# Editing a minibinder against a VRR-NUC domain-containing protein

Target, a VRR-NUC domain-containing protein: MTKSESDIQSLILIYVTSLPESFAFRMNTGVSNNDGRFTRYGIPGQPDIFMIYRGRFIGVEVKTKTGRQSEKQKQWQRNCERAGGIYILARSVDDVRDRLMSEGLL

Starting minibinder: SALEAFEEQKKQIRKYLEKGGLPEAFREFEKLDAKMRKEAKSEEEIAIFSGKFMIFMLEQFAKMNGNKKALEFAKYLQ

Predicted starting complex, target first:
């Protein structure tokens, strides 16, 4: 059985919000349709989840096995990492946990 | 509205963050998030709220840590 991107995102959100002294929340998007023109609201390339944990700020982008970052997401990642943030491209809860361990945060 | 409440609650959230009270700041965020979801008139308002809140948190983090690059990142995102 293959989990959807939304299912994986929900599992990750539950996991990161369960961590002690974690501040994590979902980044939402909105779409409007004005006479066939779709406008997407939110910050271009924003991650699915933003968190502050143990002195670090972290963006988590969730993808299915075959999902890829858009150019806006890649740019957000570059700016995040340039600023000293952590960016996790995650396909599972394990991906997030493993990255946090490698960063010395667990 | 929840967006107006967020602007008024920034002072309290900032106070908690300055004292290292991340759990207290998170509880205030949860109250605002619940209010936003209950009172939002569109998905657009919810998206604007989460975006504004992320930028606010990044700004507070950057100021508290003296991180000029993070502050520039927060400005860029606005």
């Amino acid at each position: 059985m293959t989990k959807s991107e939304s299912d994986i995102q929900s599992l990750i959100l539950i996991y990161v919000t369960s961590l002690p002294e974690s501040f994590a929340f979902r980044m939402n998007t909105g779409v409007s349709n004005n006479d066939g023109r779709f406008t997407r609201y939110g910050i271009p390339g924003q991650p699915d989840i933003f968190m502050i944990y143990r002195g670090r700020f972290i963006g988590v982008e969730v993808k299915t096995k075959t999902g890829r970052q858009s150019e806006k997401q890649k740019q957000w990642q570059r700016n995040c990492e340039r600023a000293g943030g952590i960016y996790i491209l995650a396909r599972s809860v394990d991906d997030v946990r493993d990255r946090l361990m490698s960063e010395g945060l667990l | 509205s929840a967006l107006e409440a967020f602007e008024e609650q920034k002072k309290q959230i900032r106070k908690y963050l300055e004292k290292g009270g991340l759990p207290e700041a998170f509880r205030e965020f949860e109250k605002l998030d619940a209010k936003m979801r209950k009172e939002a008139k569109s998905e657009e308002e919810i998206a604007i709220f989460s975006g504004k809140f992320m930028i606010f948190m990044l700004e507070q983090f950057a100021k508290m840590n003296g991180n000029k690059k993070a502050l520039e990142f927060a400005k860029y995102l606005q």

All structures and binding effects described here were predicted, and none was measured.

## Glu43→Ile and Phe53→Tyr

Per the predictions, Glu43→Ile with Phe53→Tyr compromised binding. In the binder's third helix, Phe53 had rested against target Phe23 and Phe25, whereas Tyr53 kept only Phe25. Binder Leu22 also lost target Phe23, and position 43 stayed peripheral. A hydroxyl may have suited this aromatic patch poorly, though neither edit was tested alone. The starting design remained the parent sequence.

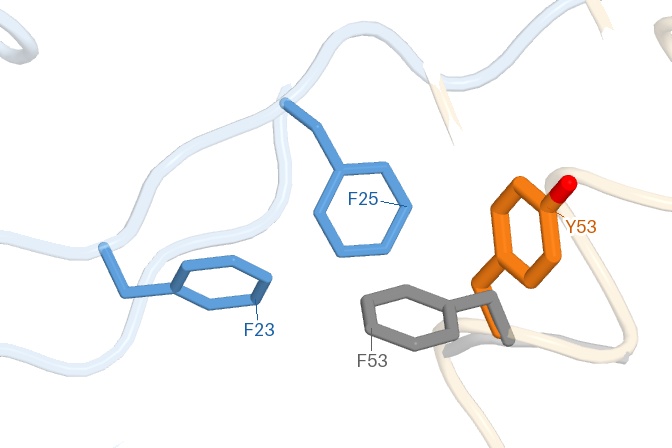
Phe53→Tyr beside target Phe23 and Phe25, with the old side chain in gray, the new one in orange and target residues in blue. Only one of the repeated predictions is pictured each time, with dashes for its possible hydrogen bonds; a bond that most other predictions lack is treated as absent in the text.

## Leu22→Phe and Glu44→Asn

The expected effect of Leu22→Phe and Glu44→Asn on affinity was about nil. In the binder's second helix, Phe22 only grazed target Phe23, which leucine had pressed against. Binder Asn44 kept glutamate's contact with target Tyr41 and added a hydrogen bond to the target's Val31 backbone. Gain and loss may have cancelled, and neither edit was kept.

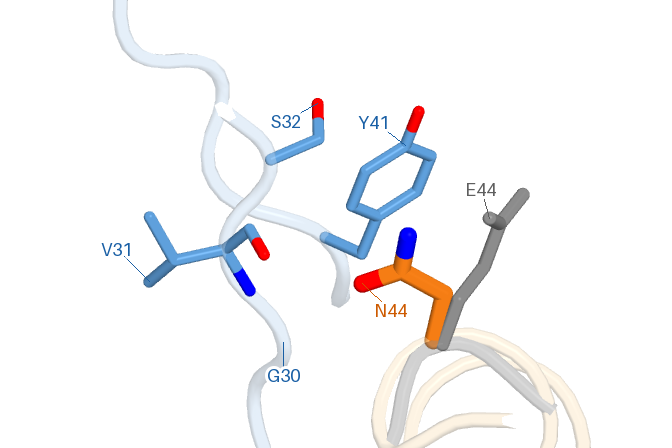
Glu44→Asn with target Val31 and Tyr41.

## Leu22→Ala and Glu44→Asp

Once Leu22→Ala and Glu44→Asp were in the sequence, predicted affinity was lower. Binder Asp44 made the same contacts with target Val31 and Tyr41 as asparagine had, but Ala22 had no lasting contact with the target. Uncovering target Phe23 was a plausible cost, although aspartate's charge could also have mattered. The mutant was dropped.

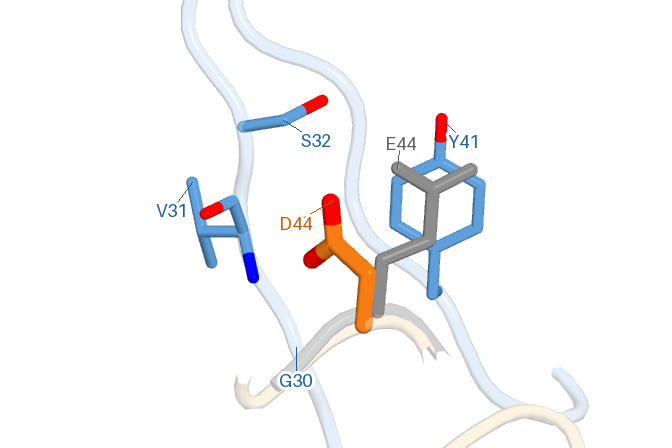
Glu44→Asp with target Val31 and Tyr41.

## Glu43→Asn and Leu58→Tyr

Per the modelling, Glu43→Asn with Leu58→Tyr severely compromised binding, and the mutant could not be placed reliably on the target. Binder Glu43 had been marginal, while Leu58 had nestled against target Phe50 and Phe57. A large ring with a polar tip may not have fitted there, but no trustworthy structure could confirm this. The parent sequence stood.

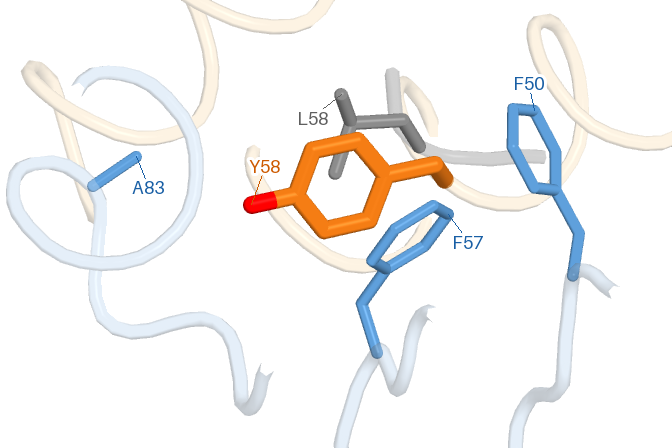
Leu58→Tyr near target Phe50, Phe57 and Ala83.

## Met57→Leu and Leu58→Ile

The computed effect of Met57→Leu and Leu58→Ile on affinity was beneficial. Midway along the binder's third helix, Met57 had touched target Phe23 and Ile52; leucine kept both and added Phe25 and Phe50. Binder Ile58 retained target Phe50 and Phe57. Branched side chains may have filled this hydrophobic strand surface more snugly, although neighboring contacts also shifted and the credit could not be divided. This mutant became the parent sequence.

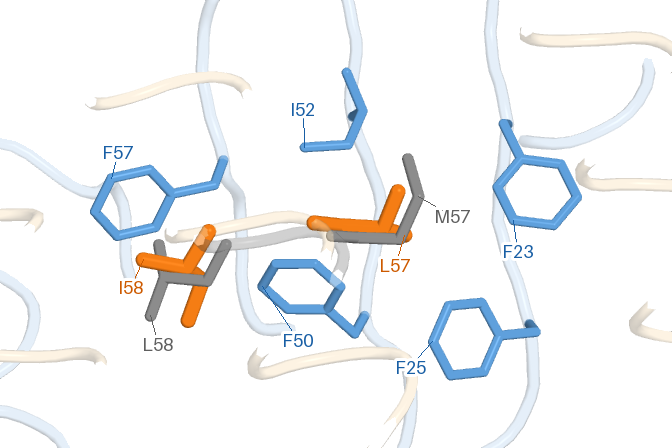
Met57→Leu and Leu58→Ile with target Phe23, Phe25, Phe50, Ile52 and Phe57.

## Glu43→Lys and Leu77→Glu

With Glu43→Lys and Leu77→Glu in the sequence, expected affinity fell. Binder Lys43 lost glutamate's faint contact with target Thr29 and Gly30. In the binder's last helix, Leu77 had leaned on target Trp76, whereas Glu77 lay against target Ile43. Trading a nonpolar contact for a charge beside a hydrophobic residue was probably unfavorable. Both edits were discarded.

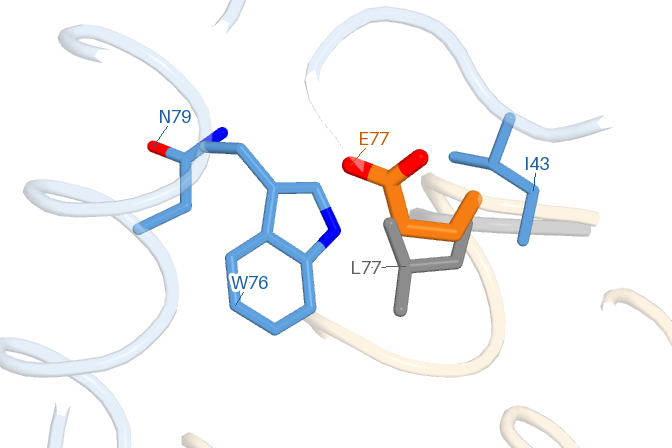
Leu77→Glu near target Ile43, Trp76 and Asn79.

## Pro23→Ala and Gly51→Lys

Pro23→Ala with Gly51→Lys appeared to compromise binding in the predictions. Neither proline nor alanine at binder position 23 engaged the target steadily. Binder Lys51 reached target Ile43, which glycine had only skimmed, but binder Ile55 lost that residue and binder Phe53 lost target Phe23. These losses may have outweighed the gain, and the parent sequence was retained.

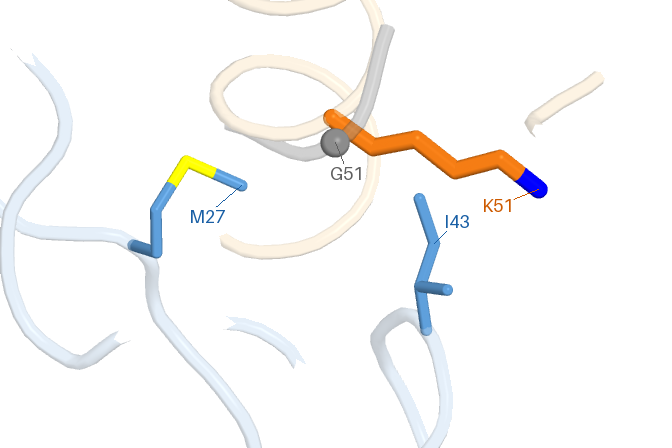
Gly51→Lys with target Met27 and Ile43.

## Phe61→Met and Lys69→His

The predicted effect of Phe61→Met and Lys69→His on affinity was strongly detrimental. Binder Met61 kept phenylalanine's contact with target Ile52 and added Gly55. Binder His69, like lysine, only brushed target Arg82 and Ala83. The contacts did not explain so large a drop, and the mutant was set aside.

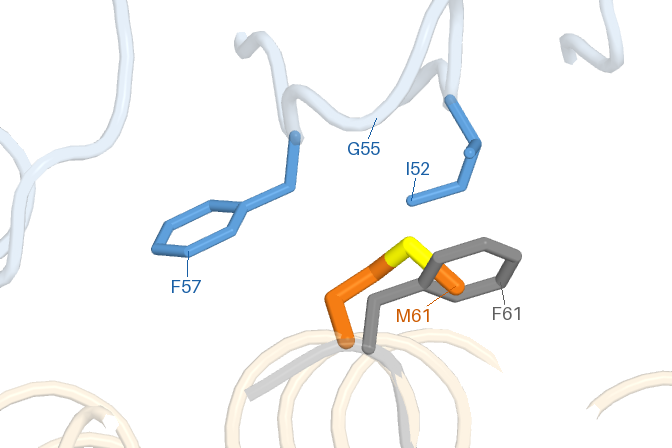
Phe61→Met with target Ile52, Gly55 and Phe57.

## Ile58→Ala and Leu77→Phe

Once Ile58→Ala and Leu77→Phe were present, predicted affinity was far lower, and no dependable binding geometry emerged. Binder Ile58 had covered target Phe50 and Phe57, and binder Leu77 had met target Trp76. Alanine could have left a cavity, or phenylalanine could have crowded the tryptophan. Neither edit was carried forward.

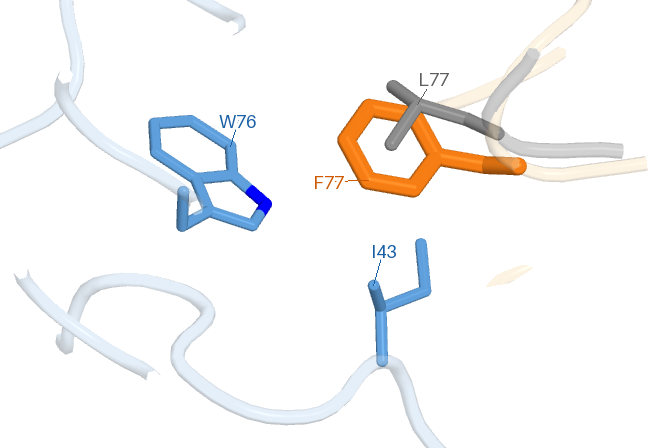
Leu77→Phe near target Ile43 and Trp76.

## Ala47→Tyr and Met54→Phe

Per the computation, Ala47→Tyr with Met54→Phe badly compromised binding, leaving the binder's placement uncertain. Its small Ala47 had sat close to target Asn28, Thr29 and Tyr41, and its flexible Met54 among target Met27, Phe50 and Trp76. Either site may have lacked room for a rigid ring. The parent sequence was unchanged.

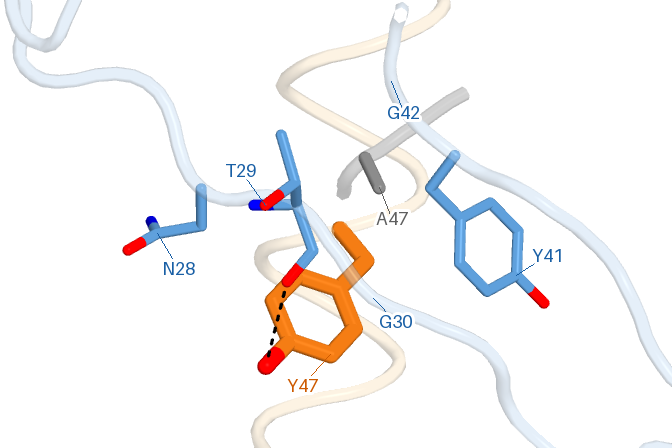
Ala47→Tyr near target Asn28, Thr29 and Tyr41.

## Met54→Ser and Ile58→Val

The modelled effect of Met54→Ser and Ile58→Val on affinity was sharply detrimental. Binder Ser54 still touched target Met27 and Phe50 but lost Trp76, while binder Val58 kept target Phe50 and lost Phe57. Both shorter side chains thus gave up an aromatic partner, suggesting that the center of the interface needed their full nonpolar reach. The mutant was dropped.

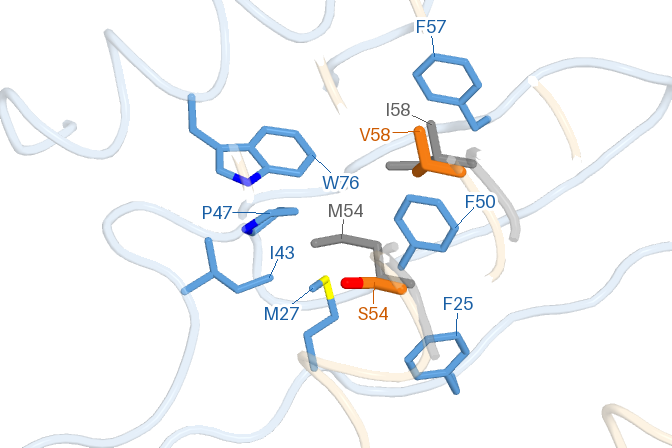
Met54→Ser and Ile58→Val with target Met27, Phe50, Phe57 and Trp76.

## Glu30→Ala and Phe53→Leu

With Glu30→Ala and Phe53→Leu in place, computed affinity was much lower. Binder Glu30 had touched target Phe23, and binder Phe53 both target Phe23 and Phe25. Neither replacement held on to the target, and the binder shifted position. The ring at 53 may have helped fix its orientation, though Glu30 could have contributed too. Neither edit was kept.

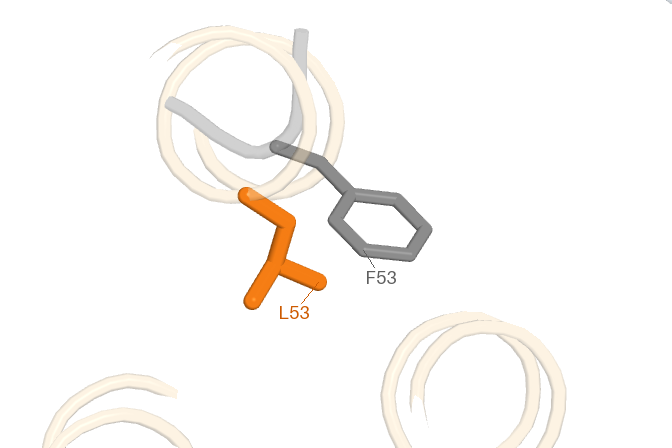
Phe53→Leu, with the old binder overlaid on the new pose and no target residue near enough to be drawn.

## Phe26→Leu and Leu57→Met

Per the predictions, Phe26→Leu with Leu57→Met weakened binding. In the binder's second helix, Phe26 had spread across target Glu21, Ser22 and Phe23, whereas leucine made only glancing contact with Glu21 and Phe23. The restored binder Met57 kept all of leucine's partners. The contacts therefore pointed to the lost ring, without clearing methionine. The parent sequence stood.

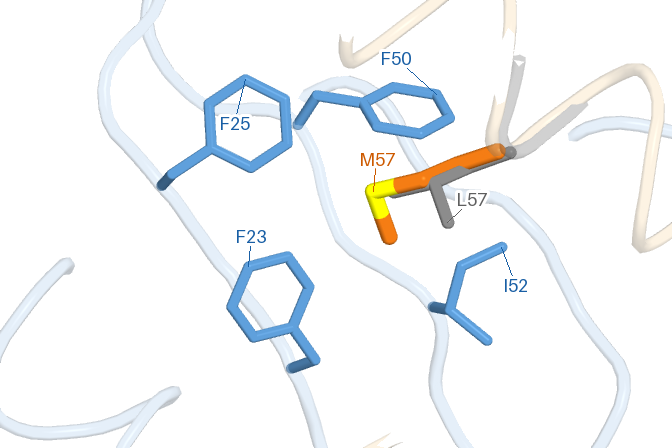
Leu57→Met with target Phe23, Phe25, Phe50 and Ile52.

## Met54→Leu and Leu57→Phe

The expected effect of Met54→Leu and Leu57→Phe on affinity was heavily detrimental. Binder Leu54 preserved methionine's contacts with target Met27, Phe50 and Trp76. Binder Phe57 kept target Phe23 and Ile52 but lost Phe25 and Phe50, and binder Phe26 lost target Glu21 and Ser22. The ring at 57 may have been too bulky to settle in, or branching at 54 may have strained the fit. The mutant was discarded.

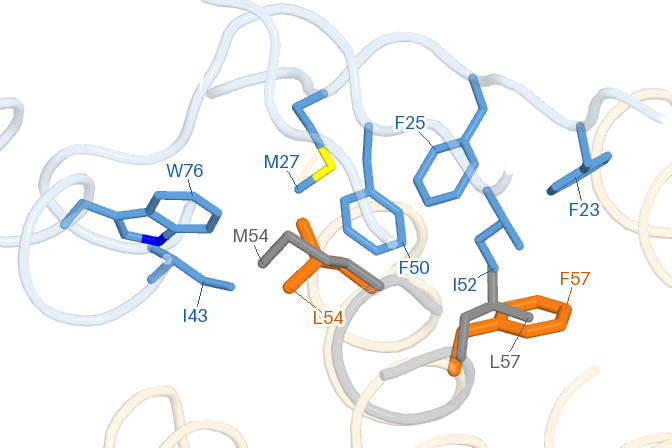
Met54→Leu and Leu57→Phe with target Phe23, Phe25, Met27, Phe50, Ile52 and Trp76.

## Phe29→Tyr and Gly51→Lys

Once Phe29→Tyr and Gly51→Lys were in the sequence, predicted affinity was higher. In the binder's second helix, Tyr29 met target Phe23 and Phe25, where phenylalanine had met only Phe23. Binder Lys51 lay against target Ile43, presumably through its nonpolar stem. Binder Leu22 gained target Phe23 and Ile52, while binder Phe26 and Glu30 gave up some contacts.

Lys51 had fared worse alongside Pro23→Ala on the same parent sequence, so the difference lay in gaining Tyr29, keeping Pro23, or both. This mutant became the new parent sequence.

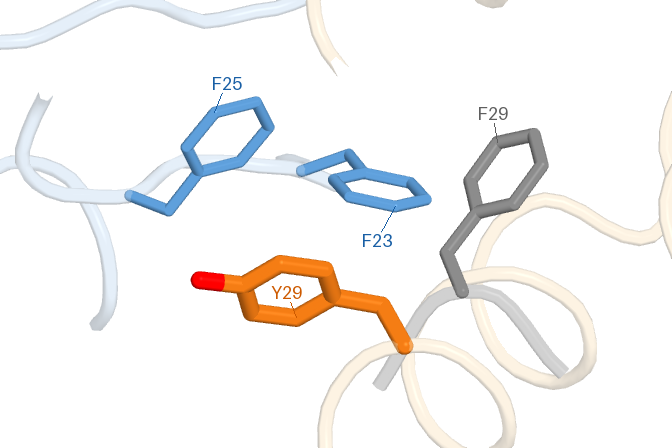
Phe29→Tyr with target Phe23 and Phe25.

## Tyr29→Leu and Ser50→Trp

Tyr29→Leu with Ser50→Trp appeared to compromise binding severely in the modelling. Binder Leu29 kept target Phe23 but lost Phe25. Binder Ser50 had touched target Met27 and hydrogen-bonded to the target's Asn28 backbone; tryptophan gave up both and rested on Phe25. Binder Ile46 also lost target Asn28, suggesting that the large ring had displaced the helix from this loop. Neither edit was retained.

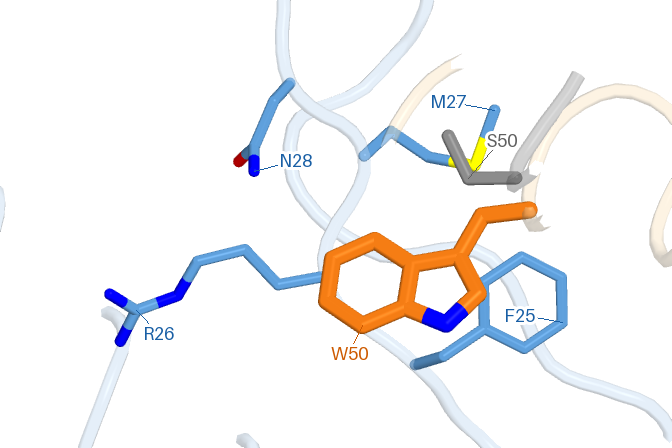
Ser50→Trp near target Phe25, Met27 and Asn28.

## Phe26→Gln and Phe61→Tyr

The computed effect of Phe26→Gln and Phe61→Tyr on affinity was strongly detrimental. Binder Gln26 stayed on target Phe23 and added a hydrogen bond to the target's Ala24 backbone. Binder Tyr61 left target Ile52 for Gly55 and Phe57, and binder Leu22 lost target Phe23 and Ile52. The new bond apparently could not repay the disrupted hydrophobic packing. The mutant was set aside.

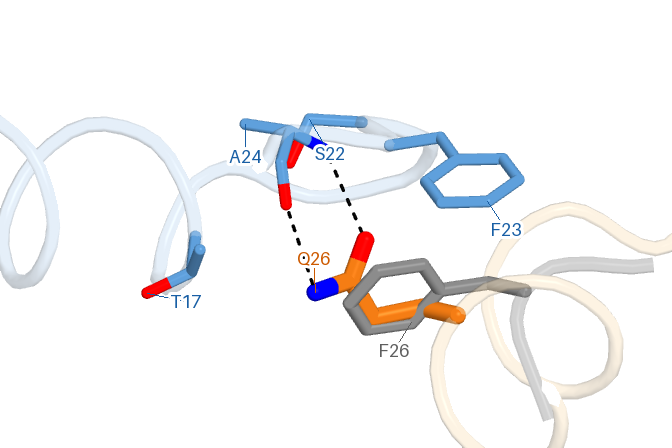
Phe26→Gln with target Ser22, Phe23 and Ala24.

## Lys51→Tyr and Asn67→Trp

With Lys51→Tyr and Asn67→Trp in the sequence, expected affinity was far lower. Binder Tyr51 touched target Ile43, as lysine had. In a binder loop, Asn67 had hydrogen-bonded to the target's Ala83 backbone, whereas tryptophan only skimmed target Gly55, Arg56 and Phe57. Losing that polar anchor may have mattered, though binder Leu22, Pro23 and Ser50 also shed contacts. The parent sequence was kept.

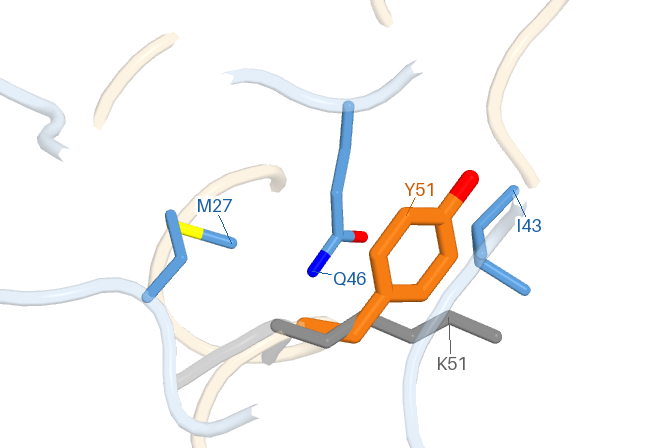
Lys51→Tyr near target Met27, Ile43 and Gln46.

## The final design and the target's preferences

The best design carried Phe29→Tyr, Gly51→Lys, Met57→Leu and Leu58→Ile. It was predicted to bind far better than the starting design, with a confidently modelled interface.

Final sequence: SALEAFEEQKKQIRKYLEKGGLPEAFREYEKLDAKMRKEAKSEEEIAIFSKKFMIFLIEQFAKMNGNKKALEFAKYLQ

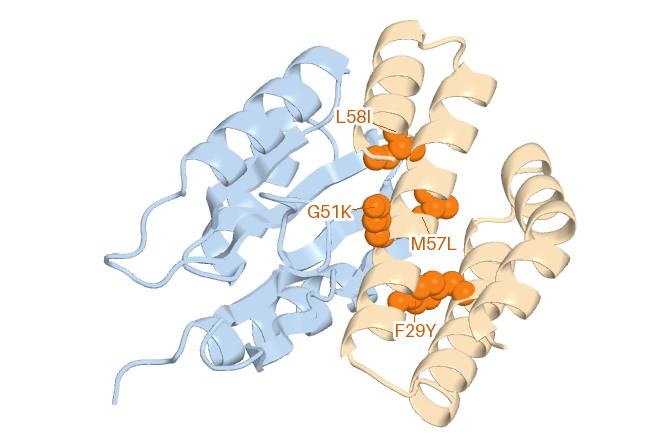
The final complex, with the target in pale blue, the binder in pale orange and side chains that differ from the start as orange spheres.

Because edits came in pairs, preferences at single positions remained inferences. The predictions favored close-fitting nonpolar side chains from the binder's third helix over target Phe23, Phe25, Met27, Phe50, Ile52, Phe57 and Trp76. That meant flexible Met54, branched Leu57 and Ile58, and phenylalanine at 53 and 61. Binder Leu22, Phe26 and Tyr29 completed the cover of target Phe23. Binder Leu77 met target Trp76, as did binder Phe73, which was never varied.

At the edges, the predictions favored small binder residues, Ala47 and Ser50, beside the target's Asn28 and Thr29. They also favored keeping the hydrogen bonds from binder Ser50 and Asn67 to the target backbone. Binder Lys51 was accommodated against target Ile43 in combination with Tyr29.

The changes to avoid, on these predictions, were large rings at binder positions 47, 50, 54, 57, 58 or 67, much shorter side chains at 54 or 58, loss of the rings at 26, 29, 53 or 61, and a charge at 77. A new hydrogen bond brought no predicted gain when it came with lost hydrophobic contact.